# Shaping a nanobody against a DUF1987 protein

The target is a DUF1987 domain-containing protein from Bacteroidota, and the sequence shown may be just one domain of it. The binding site lies on its helices and mixes charged side chains with hydrophobic ones.

Target: MDDLFLKKTFNSPEVEFLADTGELSMAGRSIPEDPGEFYDRLIEWIKDYFVNPANKTVLSIKLEYINSGSSKYLLELLRIMKINHENGKQVHVKWYFEDGDESIQELGQHYEQTVQLPFEHIEYS

Starting nanobody: QVQLQESGGGLVQAGGSLRLSCATSTHIDSGYDMAWFRQAPGKEREFVAVLYGLSGITDYANSVKNRFTISRDNAKNTVYLQMNSLKPEDTAVYYCAATDSMGDRRNPDNYDNWGQGTQVTVSS

The two are predicted to dock like this:
Amino acid sequence: MDDLFLKKTFNSPEVEFLADTGELSMAGRSIPEDPGEFYDRLIEWIKDYFVNPANKTVLSIKLEYINSGSSKYLLELLRIMKINHENGKQVHVKWYFEDGDESIQELGQHYEQTVQLPFEHIEYS
Amino acid sequence: QVQLQESGGGLVQAGGSLRLSCATSTHIDSGYDMAWFRQAPGKEREFVAVLYGLSGITDYANSVKNRFTISRDNAKNTVYLQMNSLKPEDTAVYYCAATDSMGDRRNPDNYDNWGQGTQVTVSS
């Protein structure tokens, strides 16, 4: 299956989902006016990817901002990861947060508690 | 507040099938997740199945996986639970639930909208 590349905009993150390696990344700001328009592409890609995934899938998330609509869709992505993890697929999450950003740090902790996936929480400066 | 009404329960022999329906009072937007729970006498309410509204994915308790199917008909504002290969241990009151909050959908405490329940009895 083809890789997914989306360029960063002011309102939406850069996306790089590499099917052969299982390296999935999002970075930037997630405040799109229509979160479904942006996130439906990612959700459908990840559903198709897990039909025949790489040996290990790592989702790396580095967000400066996220609005409430986006946060619900990101949870949906993580739930797809969770269901596949429960079915024996190897899945990990890298959650990046800037030093002092308690809001992003706490969101990552909430996601980890909600989906019960292996998370690594990575502070950067 | 969304009102939920279950129907379709009844008495069935082991190995049989039933389809439960959960009618909603109005169109439920895709931000709502819909679930089925069940409660046998003397036991806690346990998770059966969930349909996530935004993604359309489904998830099931291990005890019902491959036997039960949750689905939705948006035109009818109705969620279904198709129950096949029923066993006596499936005997319970089945509840439909809905929420748009974040949280673990297997935890009944995270749901703020519940139906009144419908009885399913599976005889041996």
């Amino acid at each position: 299956m083809d890789d997914l590349f989306l360029k960063k905009t002011f309102n939406s993150p850069e996306v790089e989902f590499l099917a052969d390696t299982g390296e999935l990344s999002m970075a930037g700001r997630s405040i799109p006016e229509d979160p479904g328009e942006f996130y439906d592409r990612l959700i459908e890609w990840i559903k198709d990817y897990f039909v025949n995934p790489a040996n290990k899938t790592v989702l790396s998330i580095k967000l400066e901002y996220i609005n409430s609509g986006s946060s619900k869709y990101l949870l949906e992505l993580l739930r797809i990861m969770k269901i596949n993890h429960e079915n024996g697929k190897q899945v990990h999450v890298k959650w990046y947060f800037e030093d002092g950003d308690e809001s992003i740090q706490e969101l990552g902790q909430h996601y980890e508690q909600t989906v019960q996936l292996p998370f690594e929480h990575i502070e950067y400066s | 507040q969304v009102q939920l009404q279950e129907s379709g329960g009844g008495l069935v022999q082991a190995g049989g099938s039933l389809r439960l329906s959960c009618a909603t009072s109005t169109h439920i937007d895709s931000g709502y997740d819909m679930a089925w729970f069940r409660q046998a006498p003397g036991k806690e309410r346990e998770f059966v199945a969930v349909l996530y509204g935004l993604s359309g994915i489904t998830d099931y308790a291990n005890s019902v996986k491959n036997r039960f199917t949750i689905s939705r008909d948006n035109a009818k504002n109705t969620v279904y639970l198709q129950m096949n290969s029923l066993k006596p241990e499936d005997t319970a009151v089945y509840y439909c639930a809905a929420t748009d909050s974040m949280g673990d959908r297997r935890n009944p405490d995270n749901y703020d909208n519940w139906g009144q329940g419908t009885q399913v009895t599976v005889s041996s």

Numbering runs sequentially along each chain, with no antibody scheme. Every structure and binding effect here is a computed prediction, not an experimental result. Each round changes the best design so far and is compared with it.

## The CDR loops along the helices

What does D100→Q do in the nanobody's CDR3? Predicted affinity is far lower. D100 makes a backbone hydrogen bond to target K72, and the variant has no reliable binding position. Glutamine keeps the backbone, so aspartate's charge or shorter length may help hold the loop beside this lysine.

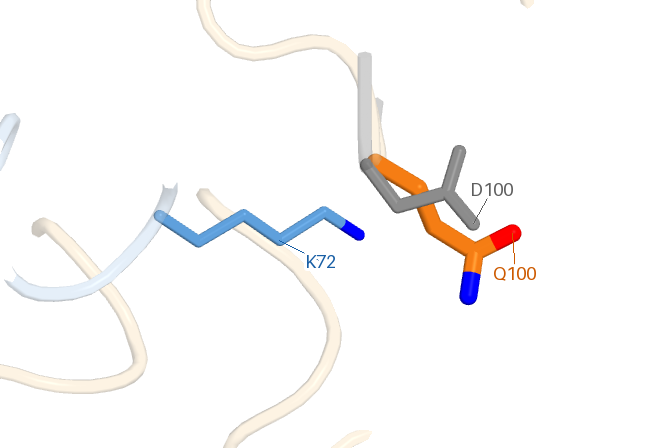
D100→Q overlaid on the earlier pose near K72, with the old side chain gray, the new one orange and target residues blue. These views use one predicted model apiece and draw its polar contacts as dashes; some don't hold up in repeat predictions, and the text doesn't count them.

How does S55→N fare in CDR2? It comes out far behind in the prediction. S55 nestles against target E76 and hydrogen-bonds to it, with backbone bonds to K47 and E76 as well. Asparagine is also polar, but the complex becomes uncertain, perhaps because this network needs serine's compact hydroxyl.

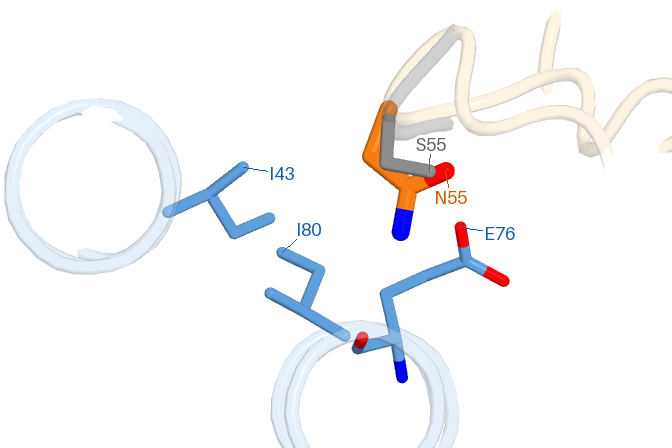
S55→N overlaid on the earlier pose beside target I43, E76 and I80.

What follows from D33→S + D59→E + G103→L? The combination is expected to reduce affinity sharply. On the target, D33 forms a salt bridge with R79, D59 lies against I83 near the like-charged E86, and G103 makes a backbone hydrogen bond to R79. The variant finds no clear placement, and no single change can be blamed.

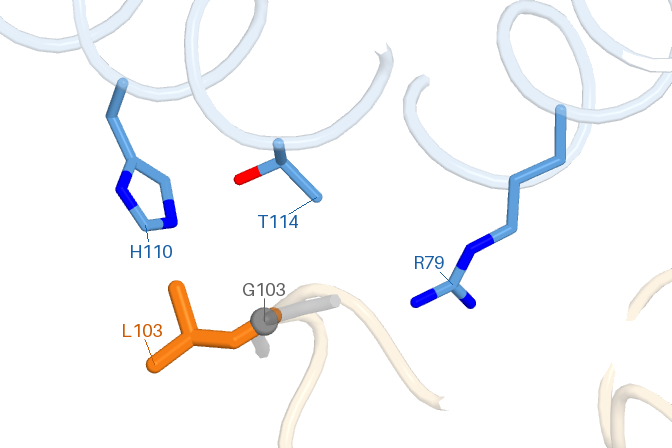
G103→L overlaid on the earlier pose near target R79, H110 and T114.

What about L54→F in CDR2? Predicted affinity is much lower. L54 rests against target K72, Y73 and E76, while the phenylalanine variant cannot be placed with confidence. Both residues are hydrophobic, so the ring's bulk and rigidity are the likelier problem.

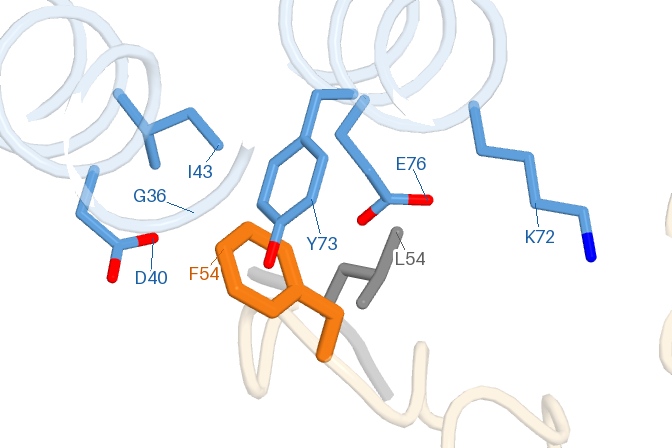
L54→F overlaid on the earlier pose among target D40, I43, K72, Y73 and E76.

How does D33→Q alone affect CDR1? The variant falls far behind in the prediction, with no dependable pose. D33 sits near the negative E76 of the target but pairs with its positive R79. Neutral glutamine removes both effects, and the salt bridge seems to be worth more than the repulsion costs.

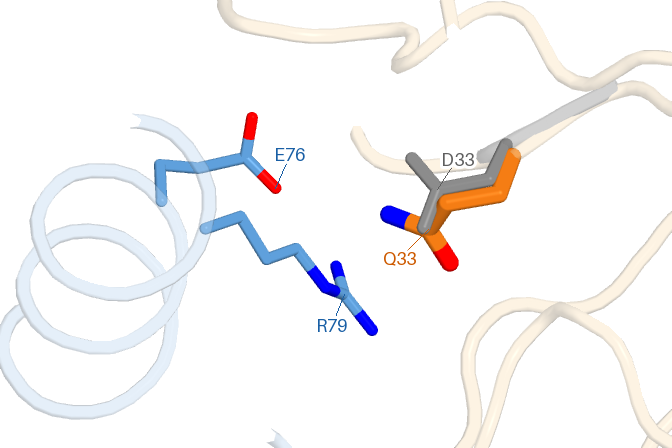
D33→Q overlaid on the earlier pose beside target E76 and R79.

What happens with G103→S in CDR3? This change is expected to reduce affinity, and it leaves the binding position unclear. G103 bonds to target R79 through its backbone. Glycine can adopt backbone angles that other residues resist, so even a small side chain may distort or crowd this spot.

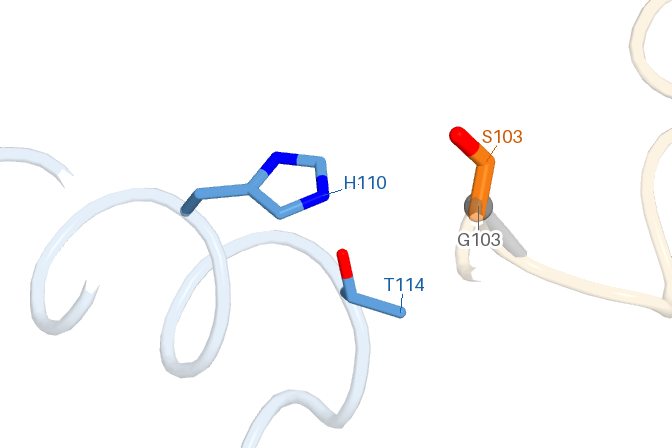
G103→S overlaid on the earlier pose near target H110 and T114.

Where does S55→P + D100→A + G103→D land? It finishes far behind in the prediction, without a settled pose. The original residues hydrogen-bond to target K47, E76, K72 and R79. Proline lacks serine's hydroxyl and backbone NH, alanine drops a charge, and aspartate restricts a flexible position, but their effects cannot be separated.

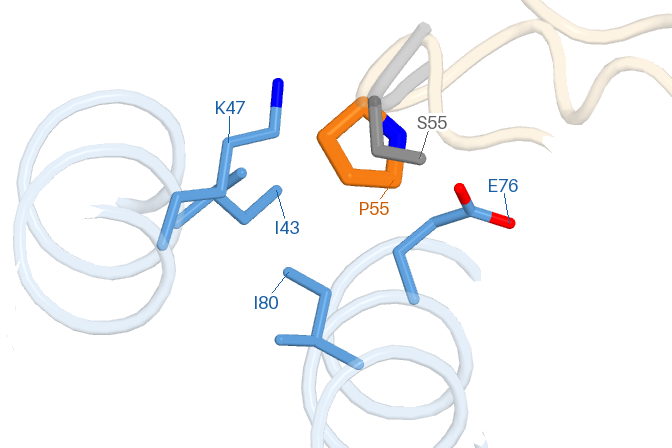
S55→P overlaid on the earlier pose among target I43, K47, E76 and I80.

What is the effect of I57→E in CDR2? Predicted affinity is far lower. I57 leans on target R79, I80 and I83, and the variant has no trustworthy placement. Despite the nearby arginine, a charge is probably a poor substitute for hydrophobic contact with two isoleucines.

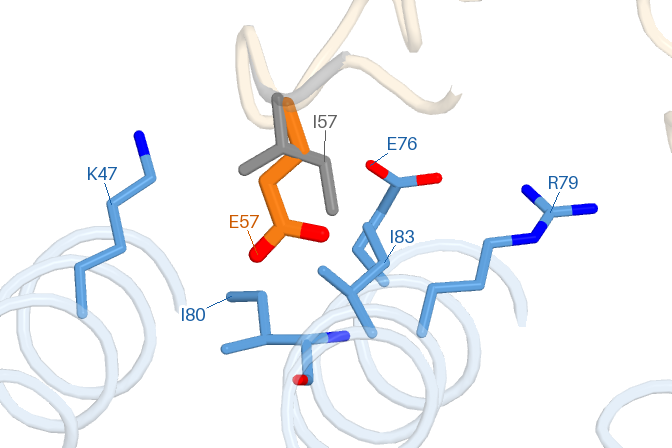
I57→E overlaid on the earlier pose near target K47, R79, I80 and I83.

## The middle of CDR3

How does M102→S compare with the starting design, still the best so far? It is expected to reduce affinity greatly. M102 lies against target L75 and Y111, whereas the serine variant gives no convincing complex. Serine is probably too short to reach that surface.

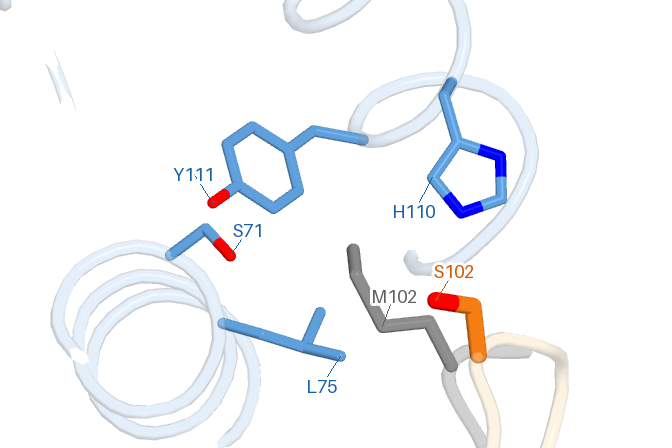
M102→S overlaid on the earlier pose near target S71, L75, H110 and Y111.

And M102→E at the same position? Predicted affinity is higher, making this the best design so far. Glutamate gives up the contact with target Y111, but stays against L75 and adds a hydrogen bond to H110. The position appears to suit a long, slender side chain with a polar tip.

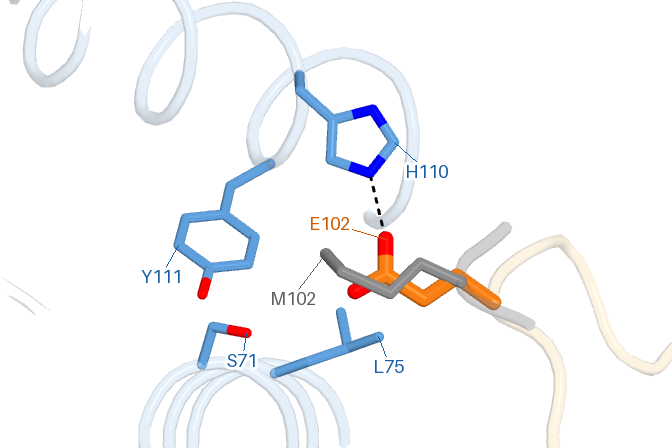
M102→E beside target S71, L75, H110 and Y111.

What does D104→N + R105→M + N107→Y do on that background? It comes out ahead in the prediction, and all three changes are kept. D104 has no lasting target contact, while N104 grazes T114. R105 sits near the like-charged target R79, which M105 only brushes. Neither residue at 107 makes steady contact.

Elsewhere, nanobody D33 gains a salt bridge with target K72, and S101 gains a backbone hydrogen bond to it. E102 trades its hydrogen bond with H110 for one with S71. Relief of the arginine repulsion may let the loop settle, though no change is tested alone.

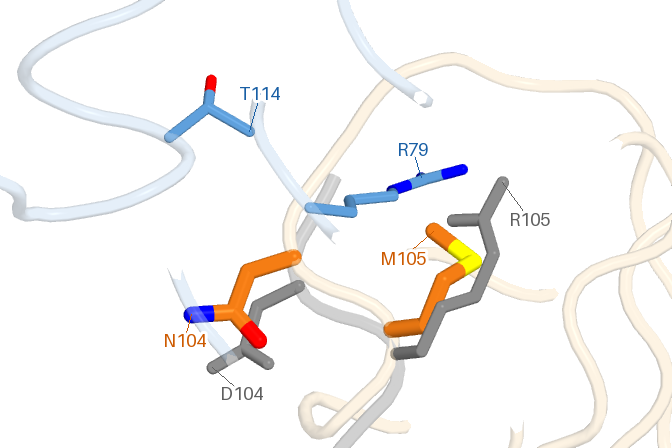
R105→M and D104→N near target R79 and T114.

## The hydrophobic contacts and their polar surroundings

How does I57→V fare in CDR2? Predicted affinity is lower. In the best design so far, I57 touches target K47, I80 and I83, but valine retains only K47. Together with the glutamate result, this suggests that the position needs both hydrophobicity and reach.

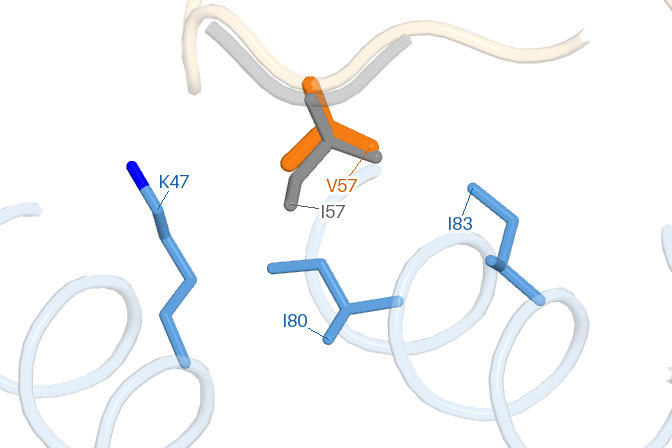
I57→V beside target K47, I80 and I83.

What comes of D33→P + E102→I + G103→S? The prediction puts it far behind, with its placement unresolved. D33 has salt bridges to target K72 and R79, E102 hydrogen-bonds to S71 and rests on K72 and L75, and G103 bonds to R79. Both acidic groups disappear, and G103→S is unfavorable alone on the starting design, so several causes are plausible.

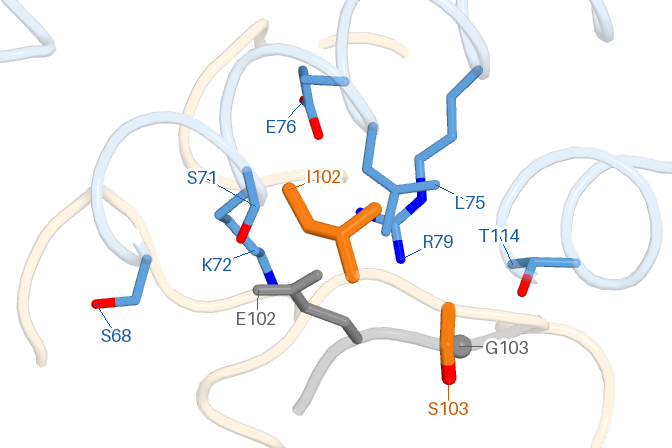
E102→I and G103→S overlaid on the earlier pose near target S71, K72, L75 and R79.

How about S101→A + E102→L + R106→E in CDR3? Together they are expected to reduce affinity. A101 preserves the backbone hydrogen bond to target K72. L102 still touches K72 and L75 but loses the bond to S71. R106 only skims target E86, whereas E106 puts a like charge near it. The lost bond, the new repulsion or both could be responsible.

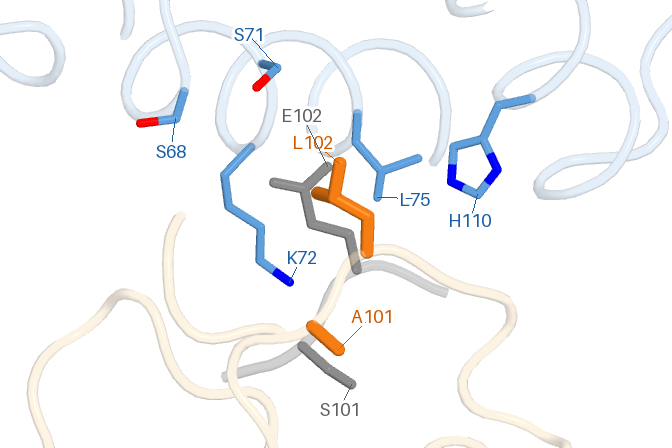
E102→L and S101→A near target S71, K72, L75 and H110.

What does S30→R do in CDR1? It is expected to enhance affinity and joins the best design so far. S30 makes no steady contact, but the longer, positive arginine forms a salt bridge with target D40, which likely explains the gain. A backbone hydrogen bond also appears between nanobody E102 and target H110.

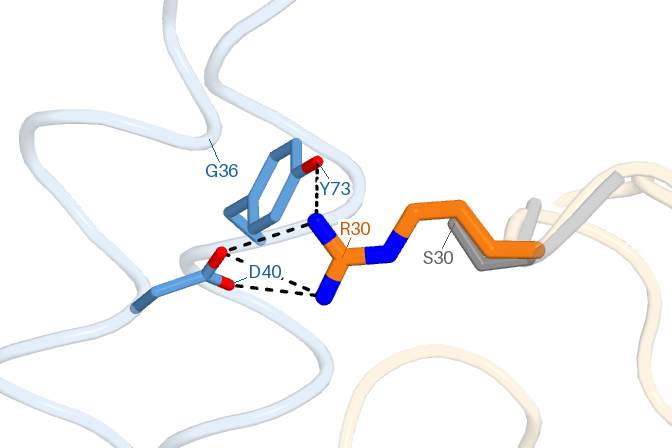
S30→R near target G36, D40 and Y73.

What is the result of E102→H? Predicted affinity is much lower, and the pose becomes unreliable. E102 lies along target S71, K72 and L75, with hydrogen bonds to S71 and H110. Histidine can also hydrogen-bond, but its ring lacks the negative charge and may fit poorly where slender glutamate and methionine are accommodated.

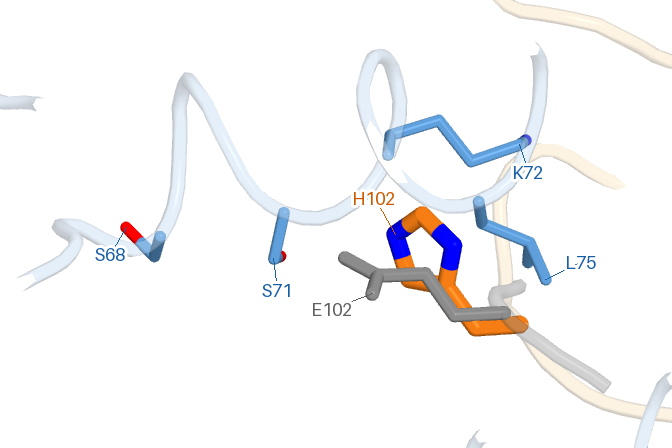
E102→H overlaid on the earlier pose near target S68, S71, K72 and L75.

## The whole interface

The best design overall carries S30→R + M102→E + D104→N + R105→M + N107→Y. It comes out far ahead of the start in the prediction, and its interface is modelled with confidence.

Final nanobody: QVQLQESGGGLVQAGGSLRLSCATSTHIDRGYDMAWFRQAPGKEREFVAVLYGLSGITDYANSVKNRFTISRDNAKNTVYLQMNSLKPEDTAVYYCAATDSEGNMRYPDNYDNWGQGTQVTVSS

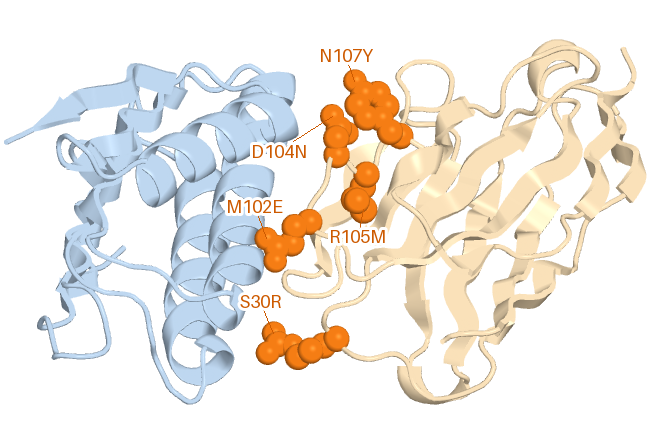
The final complex, with the target pale blue, the nanobody pale orange and the side chains that differ from the start as orange spheres.

## What this target wants from a binder

The predictions favor a binder that surrounds target K72 and R79 with acidic groups and backbone hydrogen bonds. Nanobody D33 bridges both residues, the backbone at 31, 100 and 101 engages K72, and G103 engages R79. Aspartate is preferred to glutamine at 33 and 100, and glycine to serine at 103. At 102, glutamate does best among the residues tried, combining contact with target L75 and a hydrogen bond to S71. At 30, arginine offers a positive partner for target D40.

In CDR2, the predictions favor a close fit: leucine at 54 against target K72, Y73 and E76, a small serine at 55 bonding to E76, and isoleucine at 57 covering I80 and I83.

They argue against an aromatic ring at 54, a larger polar residue at 55, a shorter or charged one at 57, and serine or histidine at 102. Avoiding like charges between binder 105 and target R79, or binder 106 and target E86, may also help, although that evidence comes only from combined changes.